Client: The target is a transcription elongation factor GreA/GreB C-terminal domain-containing protein from Bacteroidota.

Target sequence: MDAQINKLILLKSDYDLLLKYIYSRMSPMSGESKHAEQLYDELNNAEIIEKEDRFPADVIRLNSNIEVIEEDTGRRIHFRLVLPTQANLSKGKLSVFAPLGIALIGYRKGQHVAWEMPAGKKVFYIADVTNEGLLV

Starting minibinder sequence: SSMSVREIRKEMYRLIRELKRSSGEEAERIAEELREFLEDLKLLVGEGDPERRLLRFARDFLARR

Co-folded model of the target and the binder:
């Protein structure tokens, strides 16, 4: 199996954030523990990059601007990936811990990501990733 | 083309209003379109997002018809 196809690439700070989130959300009584377990397994296999200047420009990280295409509908969705406290869906700011945020972080432009839903699997194509920081 | 989360929310409110005024085949078409937006919104709403109320409302609204 080619691990690079499904291997997450994470900035160290994002990895630490995700791990902290998983530990706070792993509850036997939580229906969301299934996705937390999946994320935990992905984190265990992730490539961790410690230096921001070595992080690939086309990989999704916190504060990435992202465009995805849902394959079944052709629907395009654009948003910026942010911390939960900064989330504002009306302004296109998606929490990194929303289902789509969890599904996308650490993936690269051009990849496909699947998310299991009761009605079936949804597949998203990562059409664009921009990692430009904001200056003052 | 590209649809923002804001547009998804606006479309869901519009569809709910139209569904309340509709019947028969028209109502079924509107309900199905609303279900599609509901599935999209489920992927976008995180813990603590105000749109969680819309998510619950739309789900409950569709279940009662």
């Amino acid at each position: 199996m080619d691990a690079q196809i499904n291997k997450l690439i994470l900035l160290k700070s994002d990895y630490d954030l995700l791990l902290k989130y998983i530990y706070s959300r792993m509850s036997p009584m939580s229906g969301e523990s299934k996705h937390a377990e999946q994320l935990y397994d992905e984190l265990n296999n992730a490539e961790i990059i410690e230096k921001e200047d070595r992080f690939p420009a086309d990989v999704i990280r916190l504060n990435s601007n992202i465009e995805v295409i849902e394959e079944d509908t052709g629907r395009r969705i654009h948003f910026r990936l942010v911390l939960p406290t900064q989330a504002n869906l009306s302004k296109g700011k998606l929490s990194v811990f929303a289902p789509l945020g969890i599904a996308l972080i650490g993936y690269r432009k051009g990849q496909h990501v699947a998310w299991e839903m009761p009605a079936g699997k949804k597949v998203f194509y990562i059409a664009d990733v921009t990692n430009e920081g904001l200056l003052v | 083309s590209s649809m923002s989360v804001r547009e998804i929310r606006k479309e869901m409110y519009r569809l709910i209003r139209e569904l309340k005024r509709s019947s028969g085949e028209e109502a079924e078409r509107i309900a199905e379109e609303l279900r599609e937006f509901l599935e999209d919104l489920k992927l976008l709403v995180g813990e603590g997002d105000p749109e969680r109320r819309l998510l619950r409302f739309a789900r409950d609204f569709l279940a009662r018809r």

Consultant: Every structure and binding outcome discussed here is a computational prediction, not a measurement.

Client: What does D49W do, in the loop between the binder's second and third helices?

Consultant: It scores below the starting design, which remains our reference. Binder Asp49 only grazes target Ala87 and Leu89, and with tryptophan there, no reliable bound arrangement emerges. The loop may not accommodate such a large ring, though that is an inference.

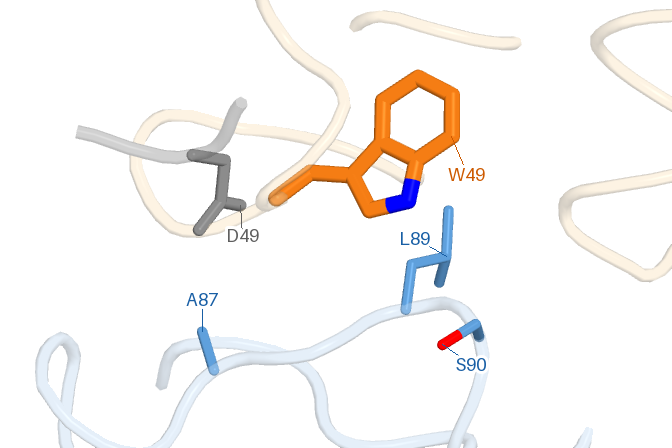
D49W beside target Ala87, Leu89 and Ser90, with the old side chain gray, the new one orange and target residues blue. Only one of the repeated predictions is pictured each time, with dashes for its possible hydrogen bonds; the text goes by what most predictions agree on, which may be fewer bonds.

Client: What about L43A, in the second helix?

Consultant: The calculation disfavors it. Binder Leu43 rests against target Trp115, Met117 and Phe124, while its backbone hydrogen-bonds to that of target Leu100. The alanine design cannot be placed with confidence, probably because a methyl group covers too little of this hydrophobic patch.

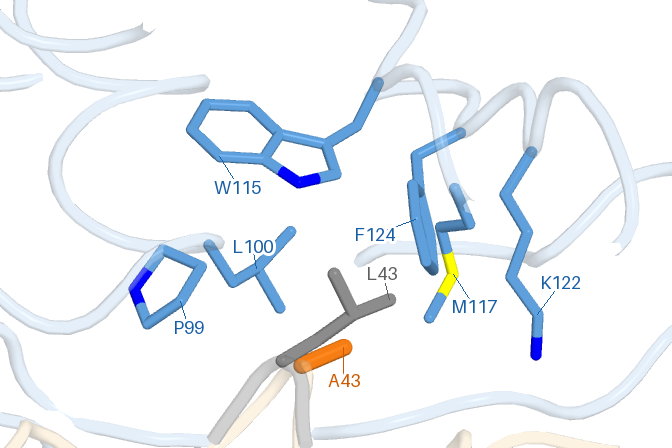
L43A overlaid on the reference pose, among target Pro99, Leu100, Trp115, Met117, Lys122 and Phe124.

Client: And R6N/R9Y, in the first helix?

Consultant: The pair underperforms in silico. Binder Arg6 lies against target Ser90, which binder Arg9 just brushes. Replacing both removes two long, positively charged side chains and leaves the binding mode uncertain. Neither mutation can be blamed individually.

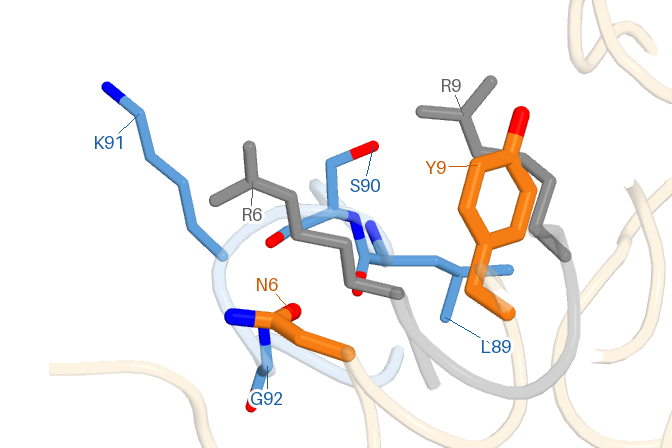
R6N/R9Y overlaid on the reference pose, near target Leu89, Ser90, Lys91 and Gly92.

Client: How does E39D fare, in the second helix?

Consultant: It is predicted to be beneficial and becomes the reference. Binder Glu39 has only glancing contact with target Met117 and Lys122, whereas Asp39 settles against Met117. Elsewhere, binder Met3 gains contact with target Arg75, and binder Leu43 with target Pro99. Keeping the charge on a shorter side chain may let the helix sit more snugly.

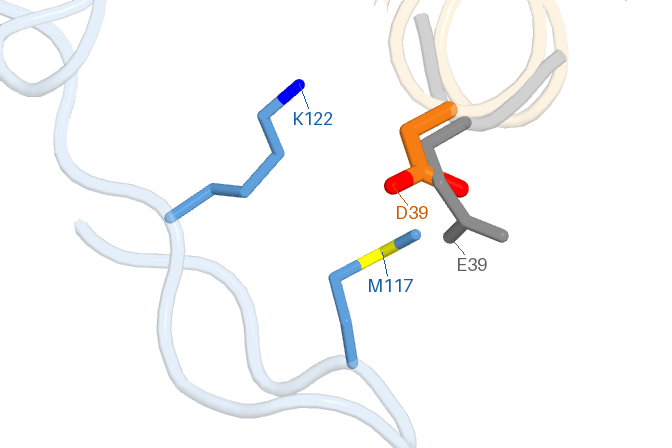
E39D with target Met117 and Lys122.

Client: Suppose we add I8V/R9M/L44M, spanning the first two helices.

Consultant: This design outperforms the reference in silico, and all three mutations carry forward. Binder Val8 keeps the contact isoleucine has with target Ile77. Binder Met9 lies against target Leu89, where arginine only skims target Ser90. Binder Met44 retains target Leu94 and also reaches Ile77, while binder Leu43 picks up target Lys122. Flexible, nonpolar methionines plausibly mold to this hydrophobic surface, but the credit belongs to the set.

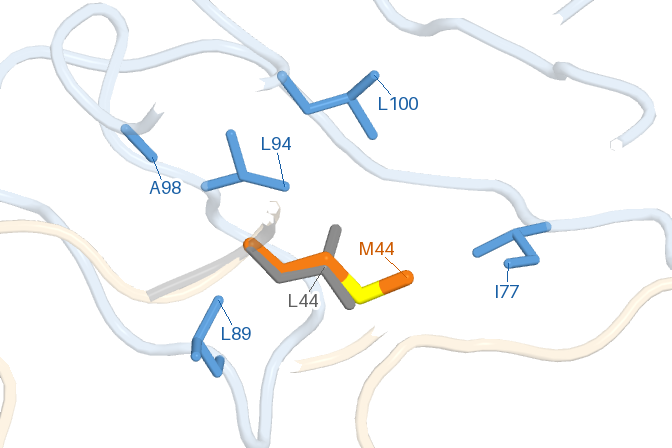
L44M among target Ile77, Leu89, Leu94, Ala98 and Leu100.

Client: What happens with S2N/S4E/G46Y, in the N-terminal tail and the loop after the second helix?

Consultant: It scores far below the reference. Binder Ser2 hydrogen-bonds to target Glu67 and His78, binder Ser4 leans on that histidine, and binder Gly46 sits at the edge of target Ala98. The mutant has no dependable pose. Disturbed hydrogen bonds in the tail or crowding by tyrosine could each be responsible.

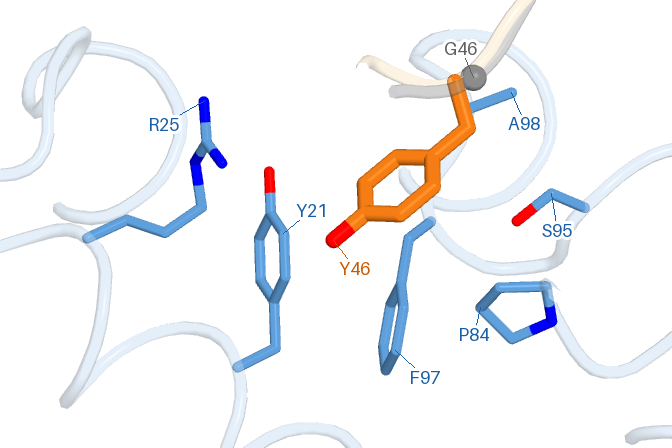
G46Y with target Tyr21, Arg25, Pro84, Ser95, Phe97 and Ala98.

Client: What about V45A, just after the second helix?

Consultant: It is predicted to be deleterious. Binder Val45 presses against target Leu89, while alanine only grazes target Leu89, Ala98 and Pro99. Binder Ser4 also loses target His78, and binder Met44 loses target Ile77, suggesting that valine's bulk helps seat other parts of the interface.

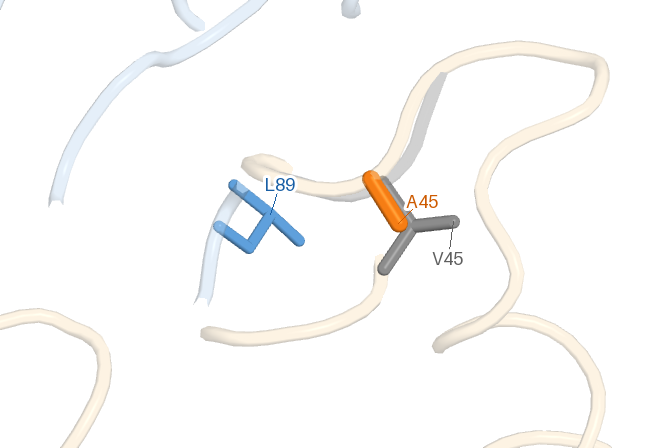
V45A beside target Leu89.

Client: And F37W/D49P/E51R, across the second helix, the following loop and the third helix?

Consultant: The calculation strongly disfavors it. In the reference, binder Phe37 lies against target Arg75 and binder Glu51 against target Leu89, with binder Asp49 at the fringe. No trustworthy complex emerges for the mutant, so the effects of a larger ring, a constrained loop and a charge reversal cannot be separated.

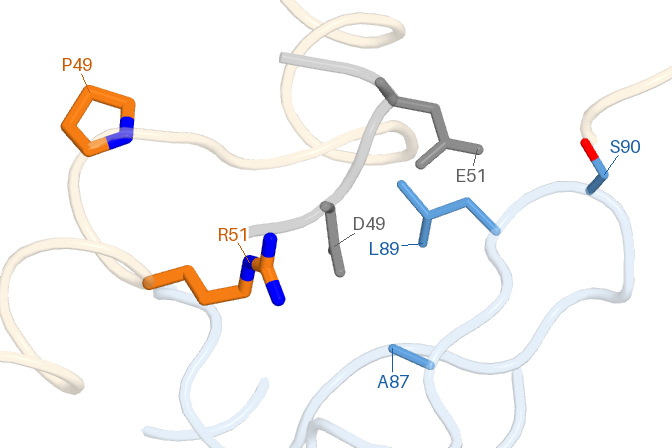
D49P/E51R overlaid on the reference pose, near target Ala87, Leu89 and Ser90.

Client: What does F61V do, in the third helix?

Consultant: It scores above the reference and is kept. Neither phenylalanine nor valine makes lasting contact with the target here. Elsewhere, binder Met44 gains target Leu100, while binder Lys42 and Leu43 lose target Met117. The effect may be indirect, and these contacts do not clearly explain it.

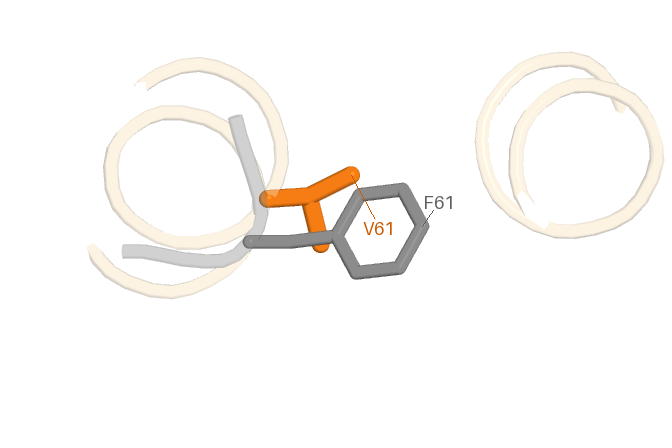
F61V, with no target residue close enough to be drawn.

Client: How about S2E/E36T, in the tail and second helix?

Consultant: That design is expected to be a weaker binder. Binder Glu2 keeps serine's hydrogen bond to target His78 but loses the one to target Glu67, bringing two negative charges together. Binder Thr36 engages more than glutamate does, touching target Thr73 and hydrogen-bonding to target Arg75. Binder Asp39 gains target Lys122 and binder Leu43 regains target Met117, but binder Met44 loses target Leu100. Repulsion in the tail may outweigh the gains, although S2E is not isolated.

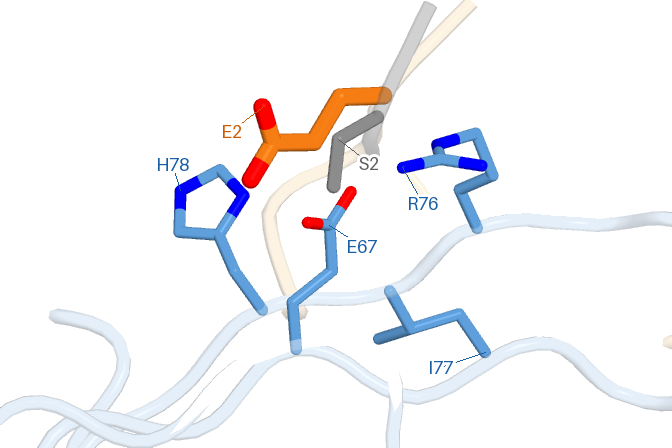
S2E with target Glu67, Arg76, Ile77 and His78.

Client: What does L43A do in the current reference?

Consultant: It underperforms by a wide margin in silico. Binder Leu43 here contacts target Trp115 and Phe124 and keeps its backbone hydrogen bond to target Leu100. Alanine again leaves the binder without a convincing placement, consistent with leucine anchoring it against those aromatic rings.

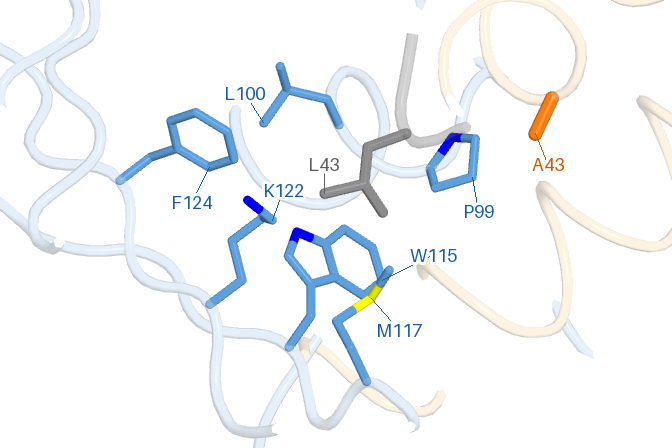
L43A superimposed on the reference pose, with target Pro99, Leu100, Trp115, Met117, Lys122 and Phe124.

Client: And V5P, at the start of the first helix?

Consultant: The calculation favors it, making it the new reference. Binder Pro5 keeps valine's contacts with target Phe79 and Leu89 and adds target Gly92. Proline is often tolerated in a helix's first turn, and its ring may steady the backbone while fitting this surface. Other contacts rearrange: binder Leu43 recovers target Met117, binder Met44 trades target Ile77 and Leu100 for Leu89, and binder Val8 leaves target Ile77.

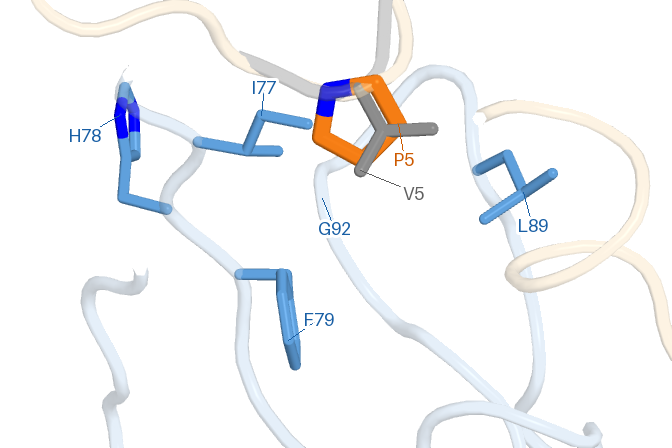
V5P among target Ile77, His78, Phe79, Leu89 and Gly92.

Client: With that proline in place, how does L43A fare?

Consultant: It is predicted to be highly deleterious. Binder Leu43 now touches target Pro99, Trp115, Met117, Lys122 and Phe124. Alanine retains only Trp115 from that group, along with the backbone hydrogen bond to target Leu100. Since that bond survives, lost side-chain packing is the likely cause.

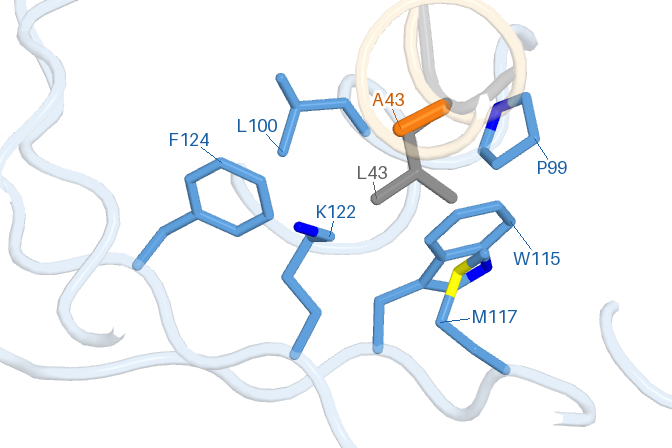
L43A among target Pro99, Leu100, Trp115, Met117, Lys122 and Phe124.

Client: What about R6Q/V45A/R52M, in the first helix, the loop after the second, and the third helix?

Consultant: Together they score below the reference. Binder Gln6 stays against target Ser90 but lacks arginine's hydrogen bond to its backbone. Binder residue 45 only skims target Leu89, Ala98 and Pro99 in either form, and binder residue 52 makes no persistent contact. V45A is a suspect, given its earlier result alone, but this design does not isolate it.

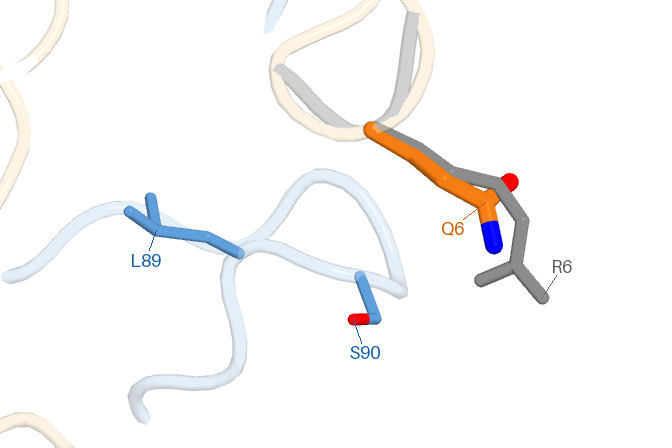
R6Q beside target Leu89 and Ser90.

Client: What happens with E47F, in the loop after the second helix?

Consultant: The result is expected to be a much weaker binder. Binder Glu47 forms a salt bridge with target Arg25, despite lying near the like charge of target Glu32. Phenylalanine hardly reaches that arginine. Losing the charge pair while leaving a hydrophobic ring with little to rest on may explain the drop.

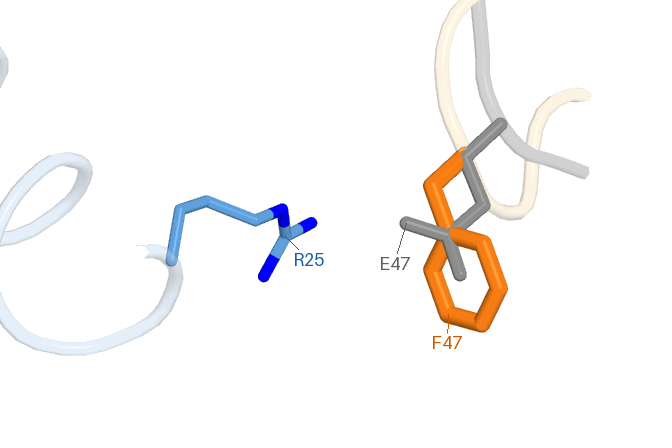
E47F beside target Arg25.

Client: And D39L/V45L, in the second helix and just beyond it?

Consultant: This pair is disfavored by the calculation. Binder Asp39 contacts target Met117 and Lys122, whereas leucine keeps only Met117. Binder Leu45 meets target Leu89 more fully than valine, but binder Glu36 loses its salt bridge to target Arg75, and binder Leu43 loses target Pro99. An acid may suit the nearby lysine better, though either mutation could be responsible.

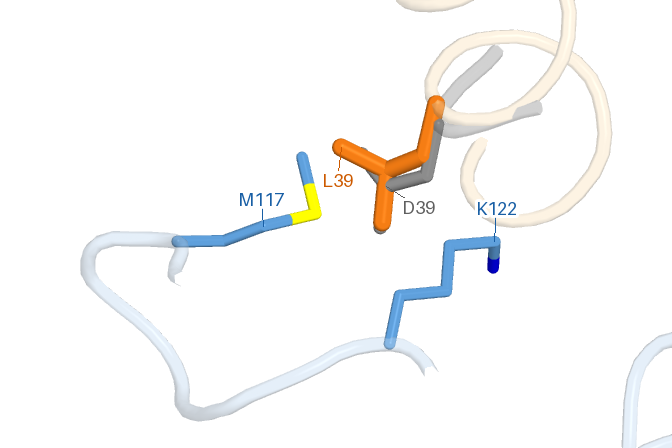
D39L with target Met117 and Lys122.

Client: What does E36G do, in the second helix?

Consultant: It is predicted to be neutral, so the reference stays. Binder Glu36 pairs with target Arg75, which glycine scarcely touches. That salt bridge apparently adds little overall, perhaps because water competes well for surface charges.

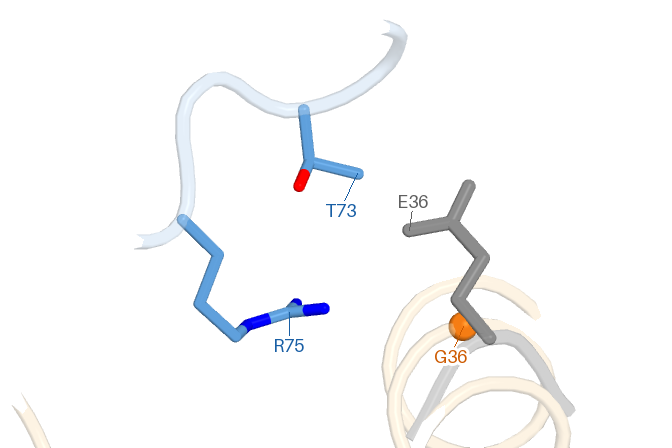
E36G near target Thr73 and Arg75.

Client: How about E36N/G46V, in the second helix and the following loop?

Consultant: It outperforms the reference in silico and replaces it. Binder Asn36 gives up the salt bridge and only brushes target Thr73, Arg75 and Lys122. Binder Val46 nestles against target Phe97 and Ala98, where glycine offers almost nothing. Binder Met44 regains target Ile77, while binder Glu47 loses its bridge to target Arg25, so that bridge alone may not explain E47F. The new hydrophobic contact is a plausible source of the gain, but G46V is not isolated.

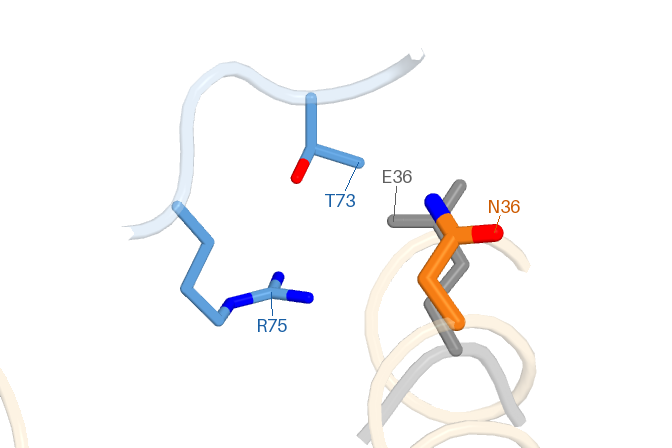
E36N near target Thr73 and Arg75.

Client: And R6Q by itself, in the first helix?

Consultant: It scores level with the reference and is not kept. Both side chains rest against target Ser90, and binder Asp39 and Leu43 lose contact with target Lys122 at no evident cost. Arginine seems dispensable here, although it already lacks the earlier hydrogen bond in this reference.

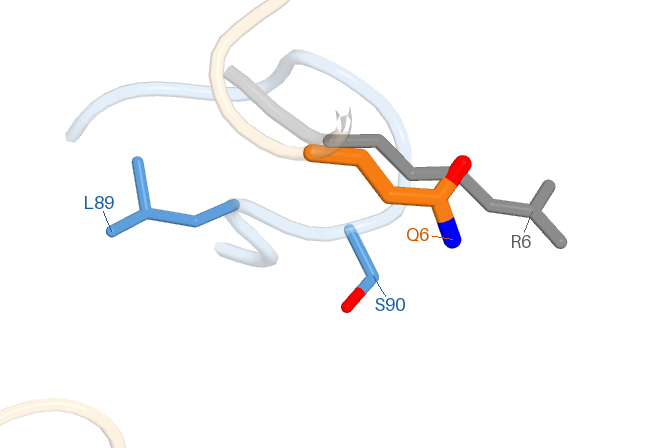
R6Q with target Leu89 and Ser90.

Client: Which design is best overall?

Consultant: The one carrying V5P/I8V/R9M/E36N/E39D/L44M/G46V/F61V. It scores far above the start, and its interface is predicted with confidence.

Its sequence is: SSMSPREVMKEMYRLIRELKRSSGEEAERIAEELRNFLDDLKLMVVEGDPERRLLRFARDVLARR

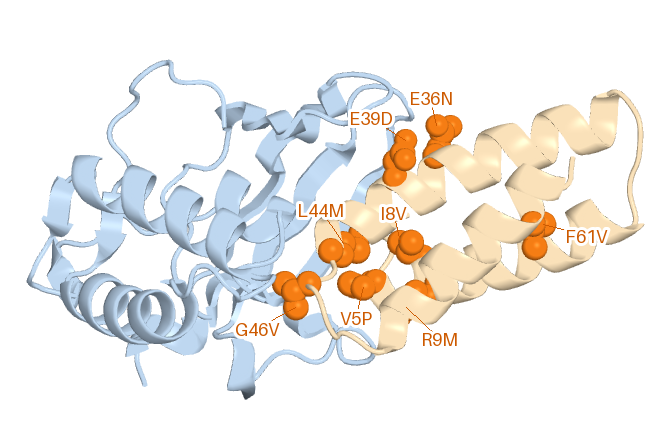
The whole final complex, with the target pale blue, the binder pale orange and side chains that differ from the start as orange spheres.

Client: So what does this target want from a binder?

Consultant: The predictions favor a hydrophobic center with polar edges. The clearest case is binder Leu43, against target Pro99, Trp115, Met117 and Phe124. Binder Pro5, also supported by a single mutation, fits target Phe79, Leu89 and Gly92. Medium-sized nonpolar residues are favored at other binder positions too, though only as parts of combinations: Met9 on target Leu89, Met44 on target Ile77, Leu89 and Leu94, and Val46 on target Phe97 and Ala98.

At the edges, the favored design has a small polar Ser2 hydrogen-bonding to target Glu67 and His78, and the backbone of binder Met3 pairing with the target strand at Arg76 and His78. A short acid is preferred at binder position 39. Binder Asp40 forms salt bridges with target Arg75 and Lys122, although no mutation tests it. Binder positions 6 and 36 appear more tolerant.

The predictions argue against alanine at binder positions 43 and 45, phenylalanine at 47 and tryptophan at 49, and, less certainly, against placing an acid beside target Glu67.